The target is a response regulator from Methylocystis, and the binder is a nanobody. The site spans a target helix carrying both charged and nonpolar side chains, a neighbouring strand, a second helical stretch and the loops around them.

Target sequence: MQDLGQKSRRILIVEDEPMVAMSMEMLLECEGFESAGVAATVEEALKLTAQGDYDAAILDANLCGVFSGPVAEALQKAGAPFLVLSGYDAEQQRGRFPPGTVILQKPCRPDVIIEALRAFLPRP

Starting nanobody: QVQLVESGGGLVQVGGSLRLSCVVSGSTFEYATVGWYRQAPGKRREMVADIFASGRTYYAGSVKGRFTISRDNAKKTSYLQMNNVKPEDTGVYYCRLISRYEYWGQGTQVTVSS

Predicted starting complex, target first:
Amino acid sequence: MQDLGQKSRRILIVEDEPMVAMSMEMLLECEGFESAGVAATVEEALKLTAQGDYDAAILDANLCGVFSGPVAEALQKAGAPFLVLSGYDAEQQRGRFPPGTVILQKPCRPDVIIEALRAFLPRP
Amino acid sequence: QVQLVESGGGLVQVGGSLRLSCVVSGSTFEYATVGWYRQAPGKRREMVADIFASGRTYYAGSVKGRFTISRDNAKKTSYLQMNNVKPEDTGVYYCRLISRYEYWGQGTQVTVSS
Repeated sequence: MQDLGQKSRRILIVEDEPMVAMSMEMLLECEGFESAGVAATVEEALKLTAQGDYDAAILDANLCGVFSGPVAEALQKAGAPFLVLSGYDAEQQRGRFPPGTVILQKPCRPDVIIEALRAFLPRP
Repeated sequence: QVQLVESGGGLVQVGGSLRLSCVVSGSTFEYATVGWYRQAPGKRREMVADIFASGRTYYAGSVKGRFTISRDNAKKTSYLQMNNVKPEDTGVYYCRLISRYEYWGQGTQVTVSS
């Protein structure tokens, strides 16, 4: 029997560079996910987080020079799984985000990102 | 509560072999990515190998062809087979689990002696 109960897995992208965000949206679509939208700033991300129209999130640690910690806190409060892409020492960043936050150090292979999302949103 | 317990570390001669194990409890293992990382004194923790839920693997260039990562979902265990070890393989080896959250083990020391 085909799995007719498969739901669209909608991923919020919080990324300040448009070309990176676009590449991420394309990757998600190729891998069976759906973009829930792109936020380029903490303010935009907080708005989208509050709307709750997503299943998980990909969050850059830095948005135009601004630390994205408040977005991570909002995502945790909303109960949404998320991962953080960090260009700095990931060990130091772990202390700045909620405990247990998945932090992937850039450059990060797309397969690692996708497999983390599959682990967040498993399909039988 | 999720726990990752590494074992199998110790002293090994250059060119020798060693097998590390990482036993996971308290979490769904089936969909998780397992990684092995290592850290030498004064250096950053670095990726050694990843194994995805699908069984697909990736290796750091420095260990490719010498190390093999595997997983046994029934035992919730990942293995790192280290062959033809070199002095630069010395360090603390950590198991990393990526599921809903990220988890790390306490590490197991591997020391390569000549």

All structures and outcomes here are computed, and none has been measured. Residues are numbered sequentially along each chain, with no antibody scheme. Each step mutates the working design, meaning the best nanobody so far.

Binder Y31, in CDR1, rests against target P122 and hydrogen-bonds to the backbone of R123. Does the Y31→D variant lose or gain affinity relative to the starting nanobody?

Prediction: It gains affinity and becomes the working design. The aspartate only grazes target A119 and P122, but framework R44 gains a salt bridge to target D89, and framework R45 meets target E91. Hydrogen bonds to target D111 and I103 are lost. Removing the ring may let the nanobody settle differently.

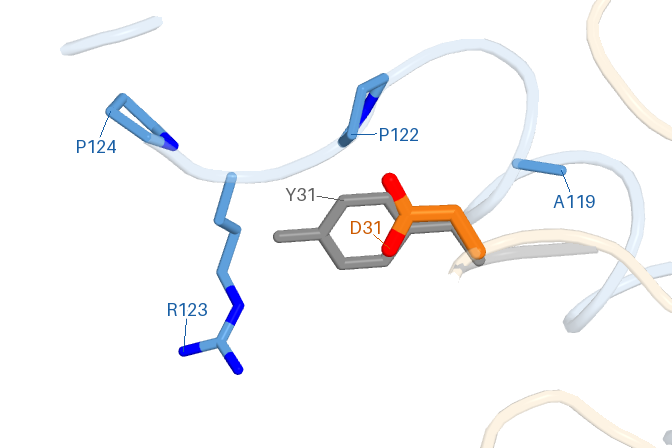
Y31→D near target A119, P122 and R123, with the old side chain gray, the new one orange and target residues blue. Throughout, dashed lines are the polar contacts of just the one model drawn; the text goes by what most predictions agree on, which may be fewer bonds.

Binder D50, in CDR2, forms a salt bridge with target R109. Is there any binding penalty from D50→E?

Prediction: Yes, a large one, so D50 stays. The variant cannot be placed reliably on the target. Glutamate keeps the charge but adds a methylene, which suggests there is little room for extra length.

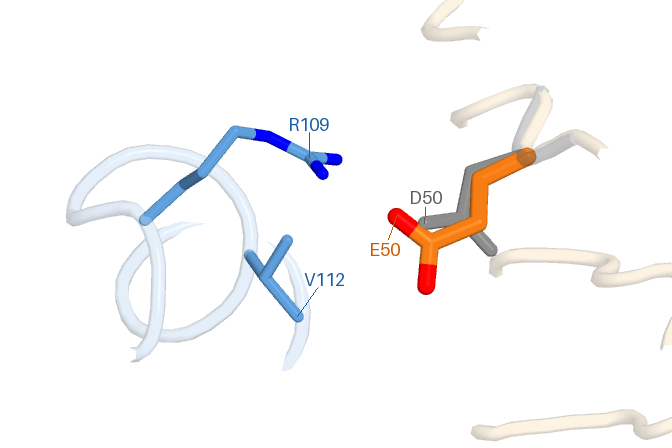
D50→E, overlaid on the earlier pose, with target R109 and V112.

Binder D31 lies at the edge of target A119 and P122, while F52 in CDR2 covers target D111, V112 and E115. Would the nanobody bind better or worse after D31→Y + F52→Y?

Prediction: Far worse, apparently, and the pair is dropped. No dependable binding arrangement emerges. The starting nanobody accommodates Y31, so suspicion falls on the new hydroxyl at position 52, which may crowd the interface.

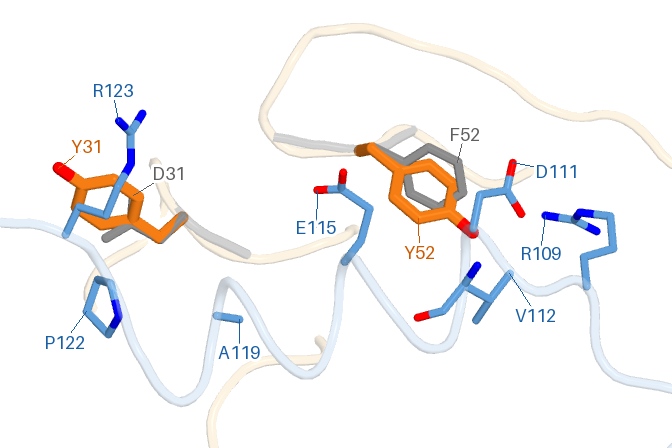
D31→Y + F52→Y, overlaid on the earlier pose, with target D111, V112, E115 and P122.

Binder I98, in CDR3, sits against target V102 and A116. Briefly, what does I98→E do to binding?

Prediction: It impairs it severely, so I98 stays. The modelled complex is too uncertain to show contacts. Placing a carboxylate against two nonpolar side chains probably strips it of water without offering a partner in return.

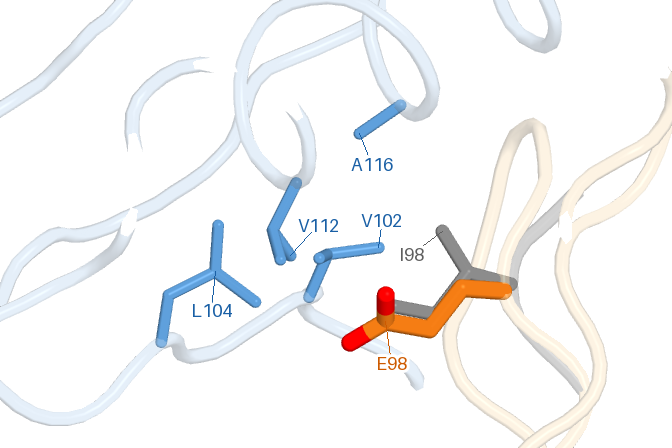
I98→E, overlaid on the earlier pose, among target V102, L104, V112 and A116.

Binder R96, in CDR3, lies close to another positive charge, target R94. Is R96→K a gain-of-affinity mutation?

Prediction: No, it reduces affinity sharply, and R96 stays. The variant has no trustworthy placement, so contacts cannot explain the loss. Lysine keeps the like charge while giving up the flat guanidinium group, which may help organise the loop.

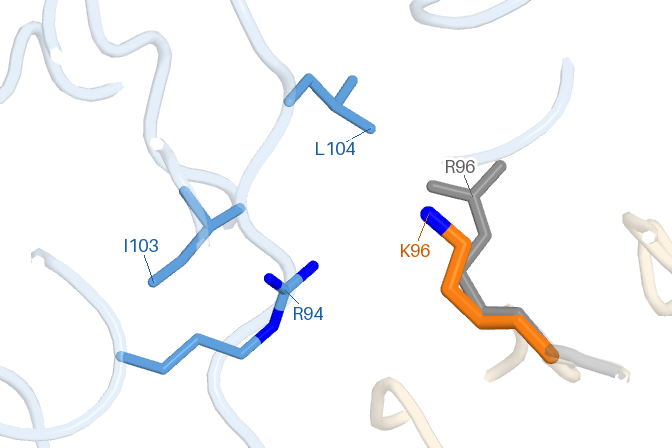
R96→K, overlaid on the earlier pose, with target R94, I103 and L104.

Binder D50 is the CDR2 aspartate that pairs with target R109. Does the D50→N variant lose or gain affinity relative to the working design?

Prediction: It loses a great deal and is set aside. How it would sit on the target is unresolved. Asparagine keeps the size without the charge, and glutamate the charge without the size, so this position seems to need both.

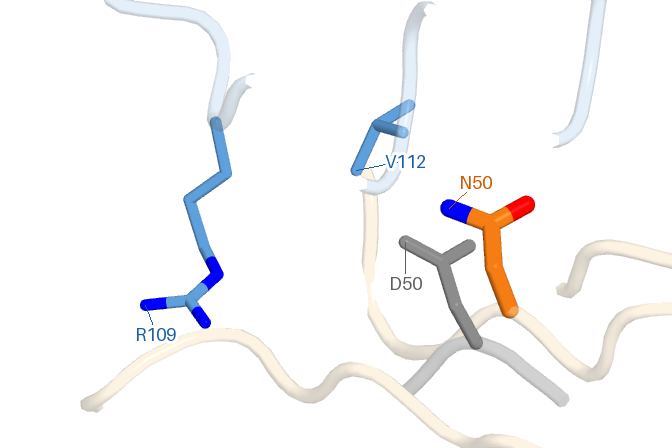
D50→N beside target R109 and V112.

In CDR2, binder A53 brushes target E115, and binder Y58 leans on target R109. Any binding penalty from A53→L + Y58→S?

Prediction: Yes, a heavy one, and neither mutation is kept. The leucine still only brushes E115, and the serine makes no lasting target contact. Losing an aromatic face against arginine is a plausible cause, though the two mutations are not tested separately.

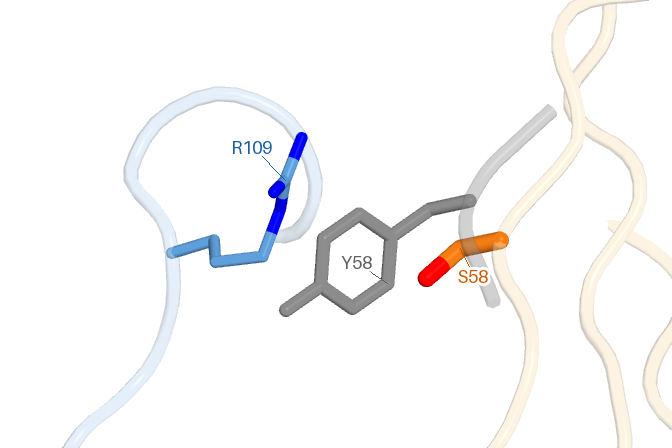
Y58→S beside target R109.

The ring of binder F52 lies across D111, V112 and E115 on the target helix. Would binding be better or worse after F52→N?

Prediction: Much worse, it seems, so the working design is unchanged. No convincing complex is found. A small polar amide is probably a poor cover for valine and the carbon stems of the two acids.

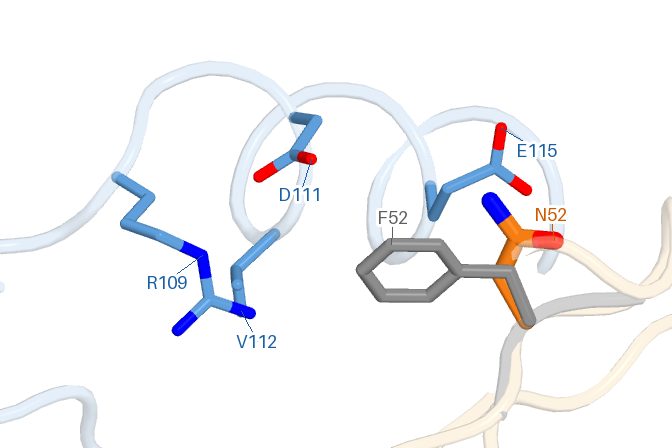
F52→N, overlaid on the earlier pose, with target D111, V112 and E115.

In CDR3, binder R100 hydrogen-bonds to the backbone of target G79 and touches P81. Binder E102 forms a salt bridge with target R94, contacts V102 and makes a backbone hydrogen bond with G100. In short, how does R100→H + E102→M affect binding?

Prediction: It impairs it greatly, and both are discarded. The nanobody's position becomes uncertain. Methionine cannot form the salt bridge and histidine has less reach than arginine, so either or both could be responsible.

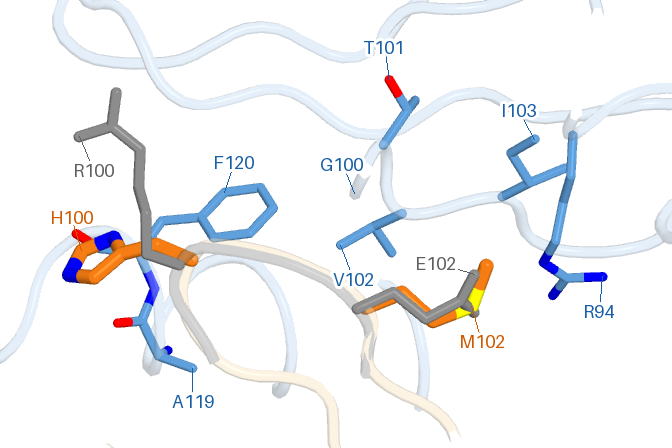
R100→H + E102→M, overlaid on the earlier pose, with target R94, G100, V102 and F120.

Binder A32, in CDR1, makes only glancing contact with target A119. Is A32→E a gain-of-affinity mutation?

Prediction: No, it reduces affinity, and A32 stays. The glutamate hardly engages A119 either, although binder Y58 regains its hydrogen bond to target D111. The contacts do not explain the loss, but an unpaired charge beside alanine may be costly.

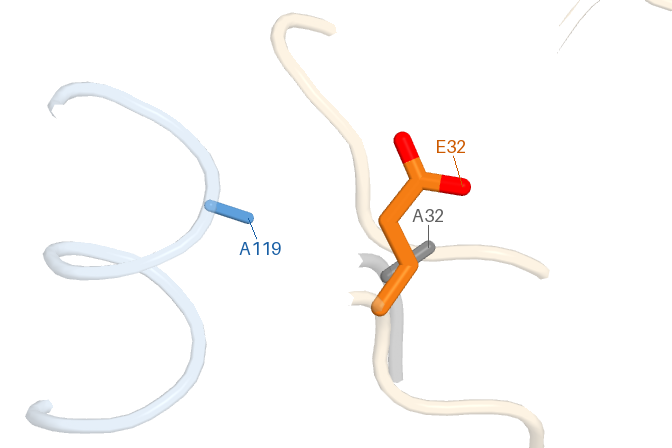
A32→E beside target A119.

Binder T33, in CDR1, just reaches target E115, while R56 in CDR2 lies against target D111 and forms a salt bridge with it. Does T33→I + R56→K lose or gain affinity?

Prediction: It gains affinity, and both mutations enter the working design. The isoleucine presses against target E115 and A116, and binder D31 now rests on target P122. The lysine keeps the salt bridge but sits near the positive target R109. Added nonpolar contact at position 33 is a likely contributor, though neither mutation is isolated.

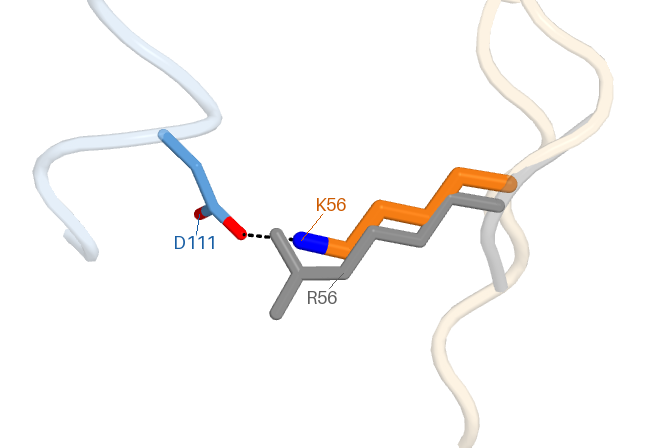
R56→K beside target D111.

Binder T28, in CDR1, has no persistent contact with the target. Is there a binding penalty from T28→N?

Prediction: None to speak of, and no bonus either, so T28 stays. Asparagine also keeps clear of the target. Exchanging small polar residues outside the interface presumably changes little.

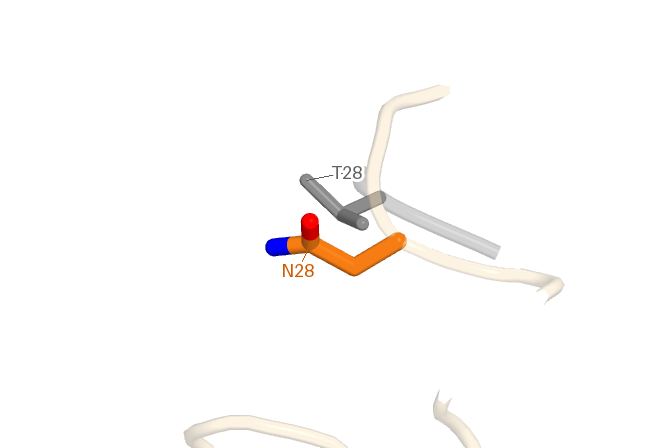
T28→N, with no target residue close enough to draw.

Binder A53 holds its methyl group at the fringe of target E115. Would the nanobody bind better or worse after A53→D?

Prediction: Far worse, apparently, and A53 stays. The new carboxylate sits close to that of E115, and binder D31 loses its packing against target P122. Repulsion between the two acids is the simplest reading.

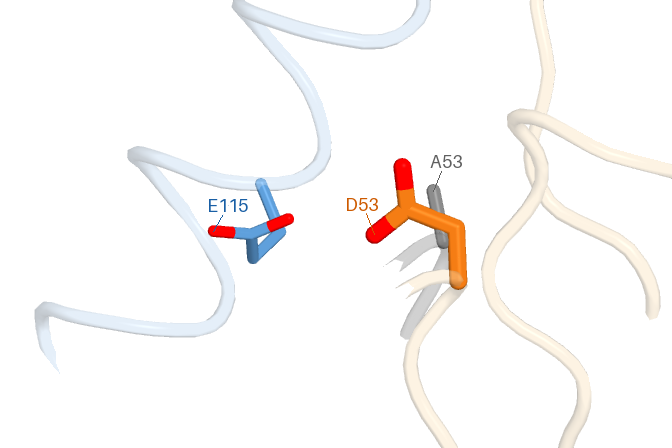
A53→D beside target E115.

Binder F52 still spans target D111, V112 and E115. Briefly, what does F52→L mean for binding?

Prediction: It improves it, and L52 joins the working design. Leucine touches the same residues, the backbones of binder A53 and S54 now hydrogen-bond to target E115, and binder I33 reaches target V112. Binder K56 loses its salt bridge, and binder D31 its packing on target P122. A smaller side chain that remains nonpolar may let CDR2 draw closer to the helix, a combination neither tyrosine nor asparagine offers.

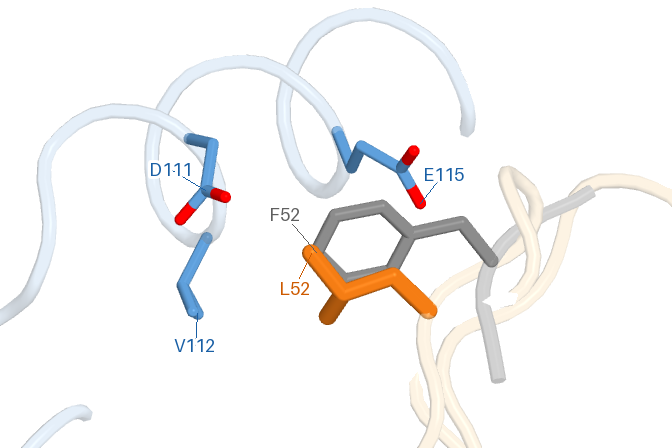
F52→L against target D111, V112 and E115.

Binder R100 lies along P81 in a target loop and hydrogen-bonds to the backbone of G79. Does R100→L bring a gain in affinity?

Prediction: No, affinity falls, and R100 is retained. Leucine keeps the proline contact, and binder K56 recovers its salt bridge with target D111. The bond to G79 is gone, however, suggesting that arginine's polar tip matters beyond simple packing.

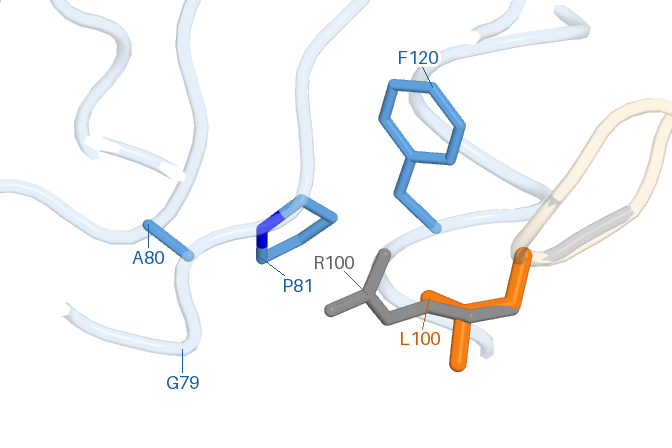
R100→L with target G79, A80, P81 and F120.

Binder I33 nestles against target V112, E115 and A116. Binder E102 pairs with target R94, touches V102 and hydrogen-bonds to the backbones of G100 and I103. Does the I33→W + E102→L variant lose or gain affinity?

Prediction: It loses heavily, and neither mutation is carried forward. No reliable docking geometry results. Tryptophan may be too bulky for the helix face, and leucine lacks the carboxylate. Both steps that replace binder E102 fare badly, but each includes a second mutation.

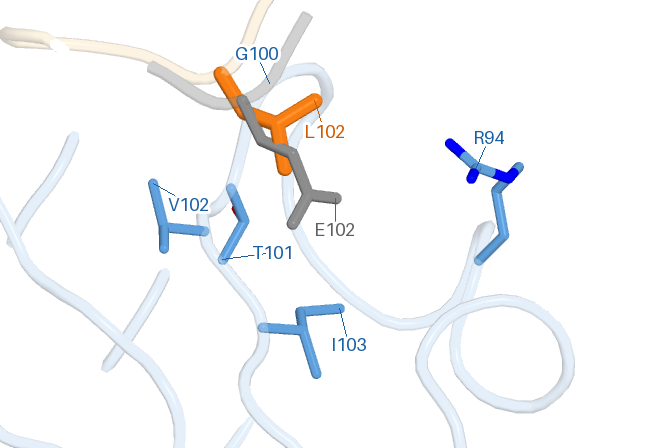
E102→L with target R94, G100, V102 and I103.

Binder S54 hydrogen-bonds to target E115 through both backbone and side chain. Binder Y58 covers target R109, D111 and V112 and hydrogen-bonds to D111. Any binding penalty from S54→A + Y58→M?

Prediction: Yes, a penalty, so S54 and Y58 stay. Alanine scarcely meets E115, and methionine keeps R109 and V112 but loses D111. Binder K56 regains its salt bridge, which apparently does not make up for removing two hydroxyls that serve the target's acids. Each mutation's share is unknown.

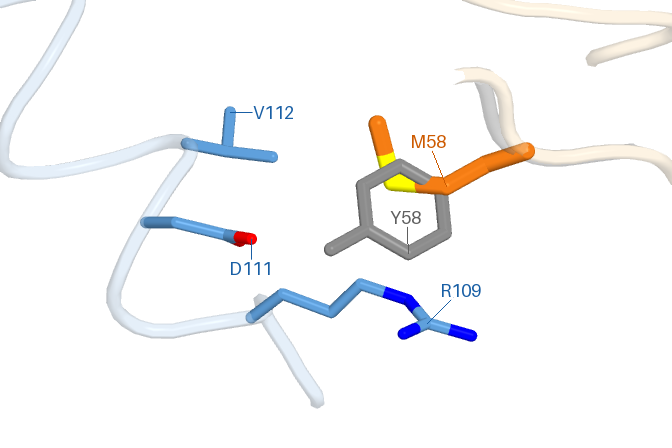
Y58→M with target R109, D111 and V112.

In the working design, binder K56 only skims target D111. Would binding be better or worse after K56→S?

Prediction: Neither, it should be similar, and K56 remains. Serine skims D111 as well. With the salt bridge already absent since F52→L, there is probably little to lose here.

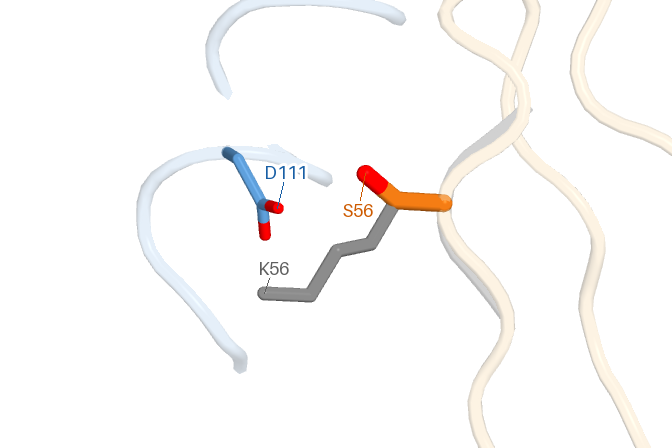
K56→S beside target D111.

The best design overall carries Y31→D + T33→I + F52→L + R56→K. It is predicted to bind far better than the starting nanobody, and its interface is modelled with confidence.

Final sequence: QVQLVESGGGLVQVGGSLRLSCVVSGSTFEDAIVGWYRQAPGKRREMVADILASGKTYYAGSVKGRFTISRDNAKKTSYLQMNNVKPEDTGVYYCRLISRYEYWGQGTQVTVSS

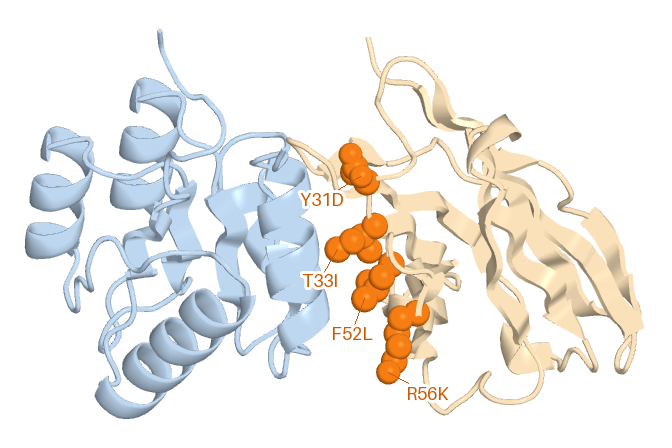
The whole final complex, with the target pale blue, the binder pale orange and the side chains that differ from the start as orange spheres.

What does this target want from a binder?

Along the target helix bearing V112, E115 and A116, the predictions favor medium-sized nonpolar side chains, binder I33 and L52, edged by polar partners. Binder A53 and S54 offer hydrogen bonds to target E115, and binder Y58 offers a ring to target R109 and a hydroxyl to D111. Aspartate is favored at binder position 50, although its early salt bridge is not among the final contacts.

In CDR3, the predictions favor nonpolar I98 against target V102, arginine at binder positions 96 and 100, and probably E102 opposite target R94. Binder Y101 and W104 add packing, while framework R44 and R45 pair with target D89 and E91. Aspartate is preferred to tyrosine at binder position 31, and positions 28 and 56 tolerate the polar replacements tried.

The predictions argue against acids at binder positions 32, 53 and 98, polar groups at 52, and removing side chains that hydrogen-bond to the target. They also caution against assuming that a conservative mutation is safe, since D50→E and R96→K both keep their charge and both carry large predicted losses.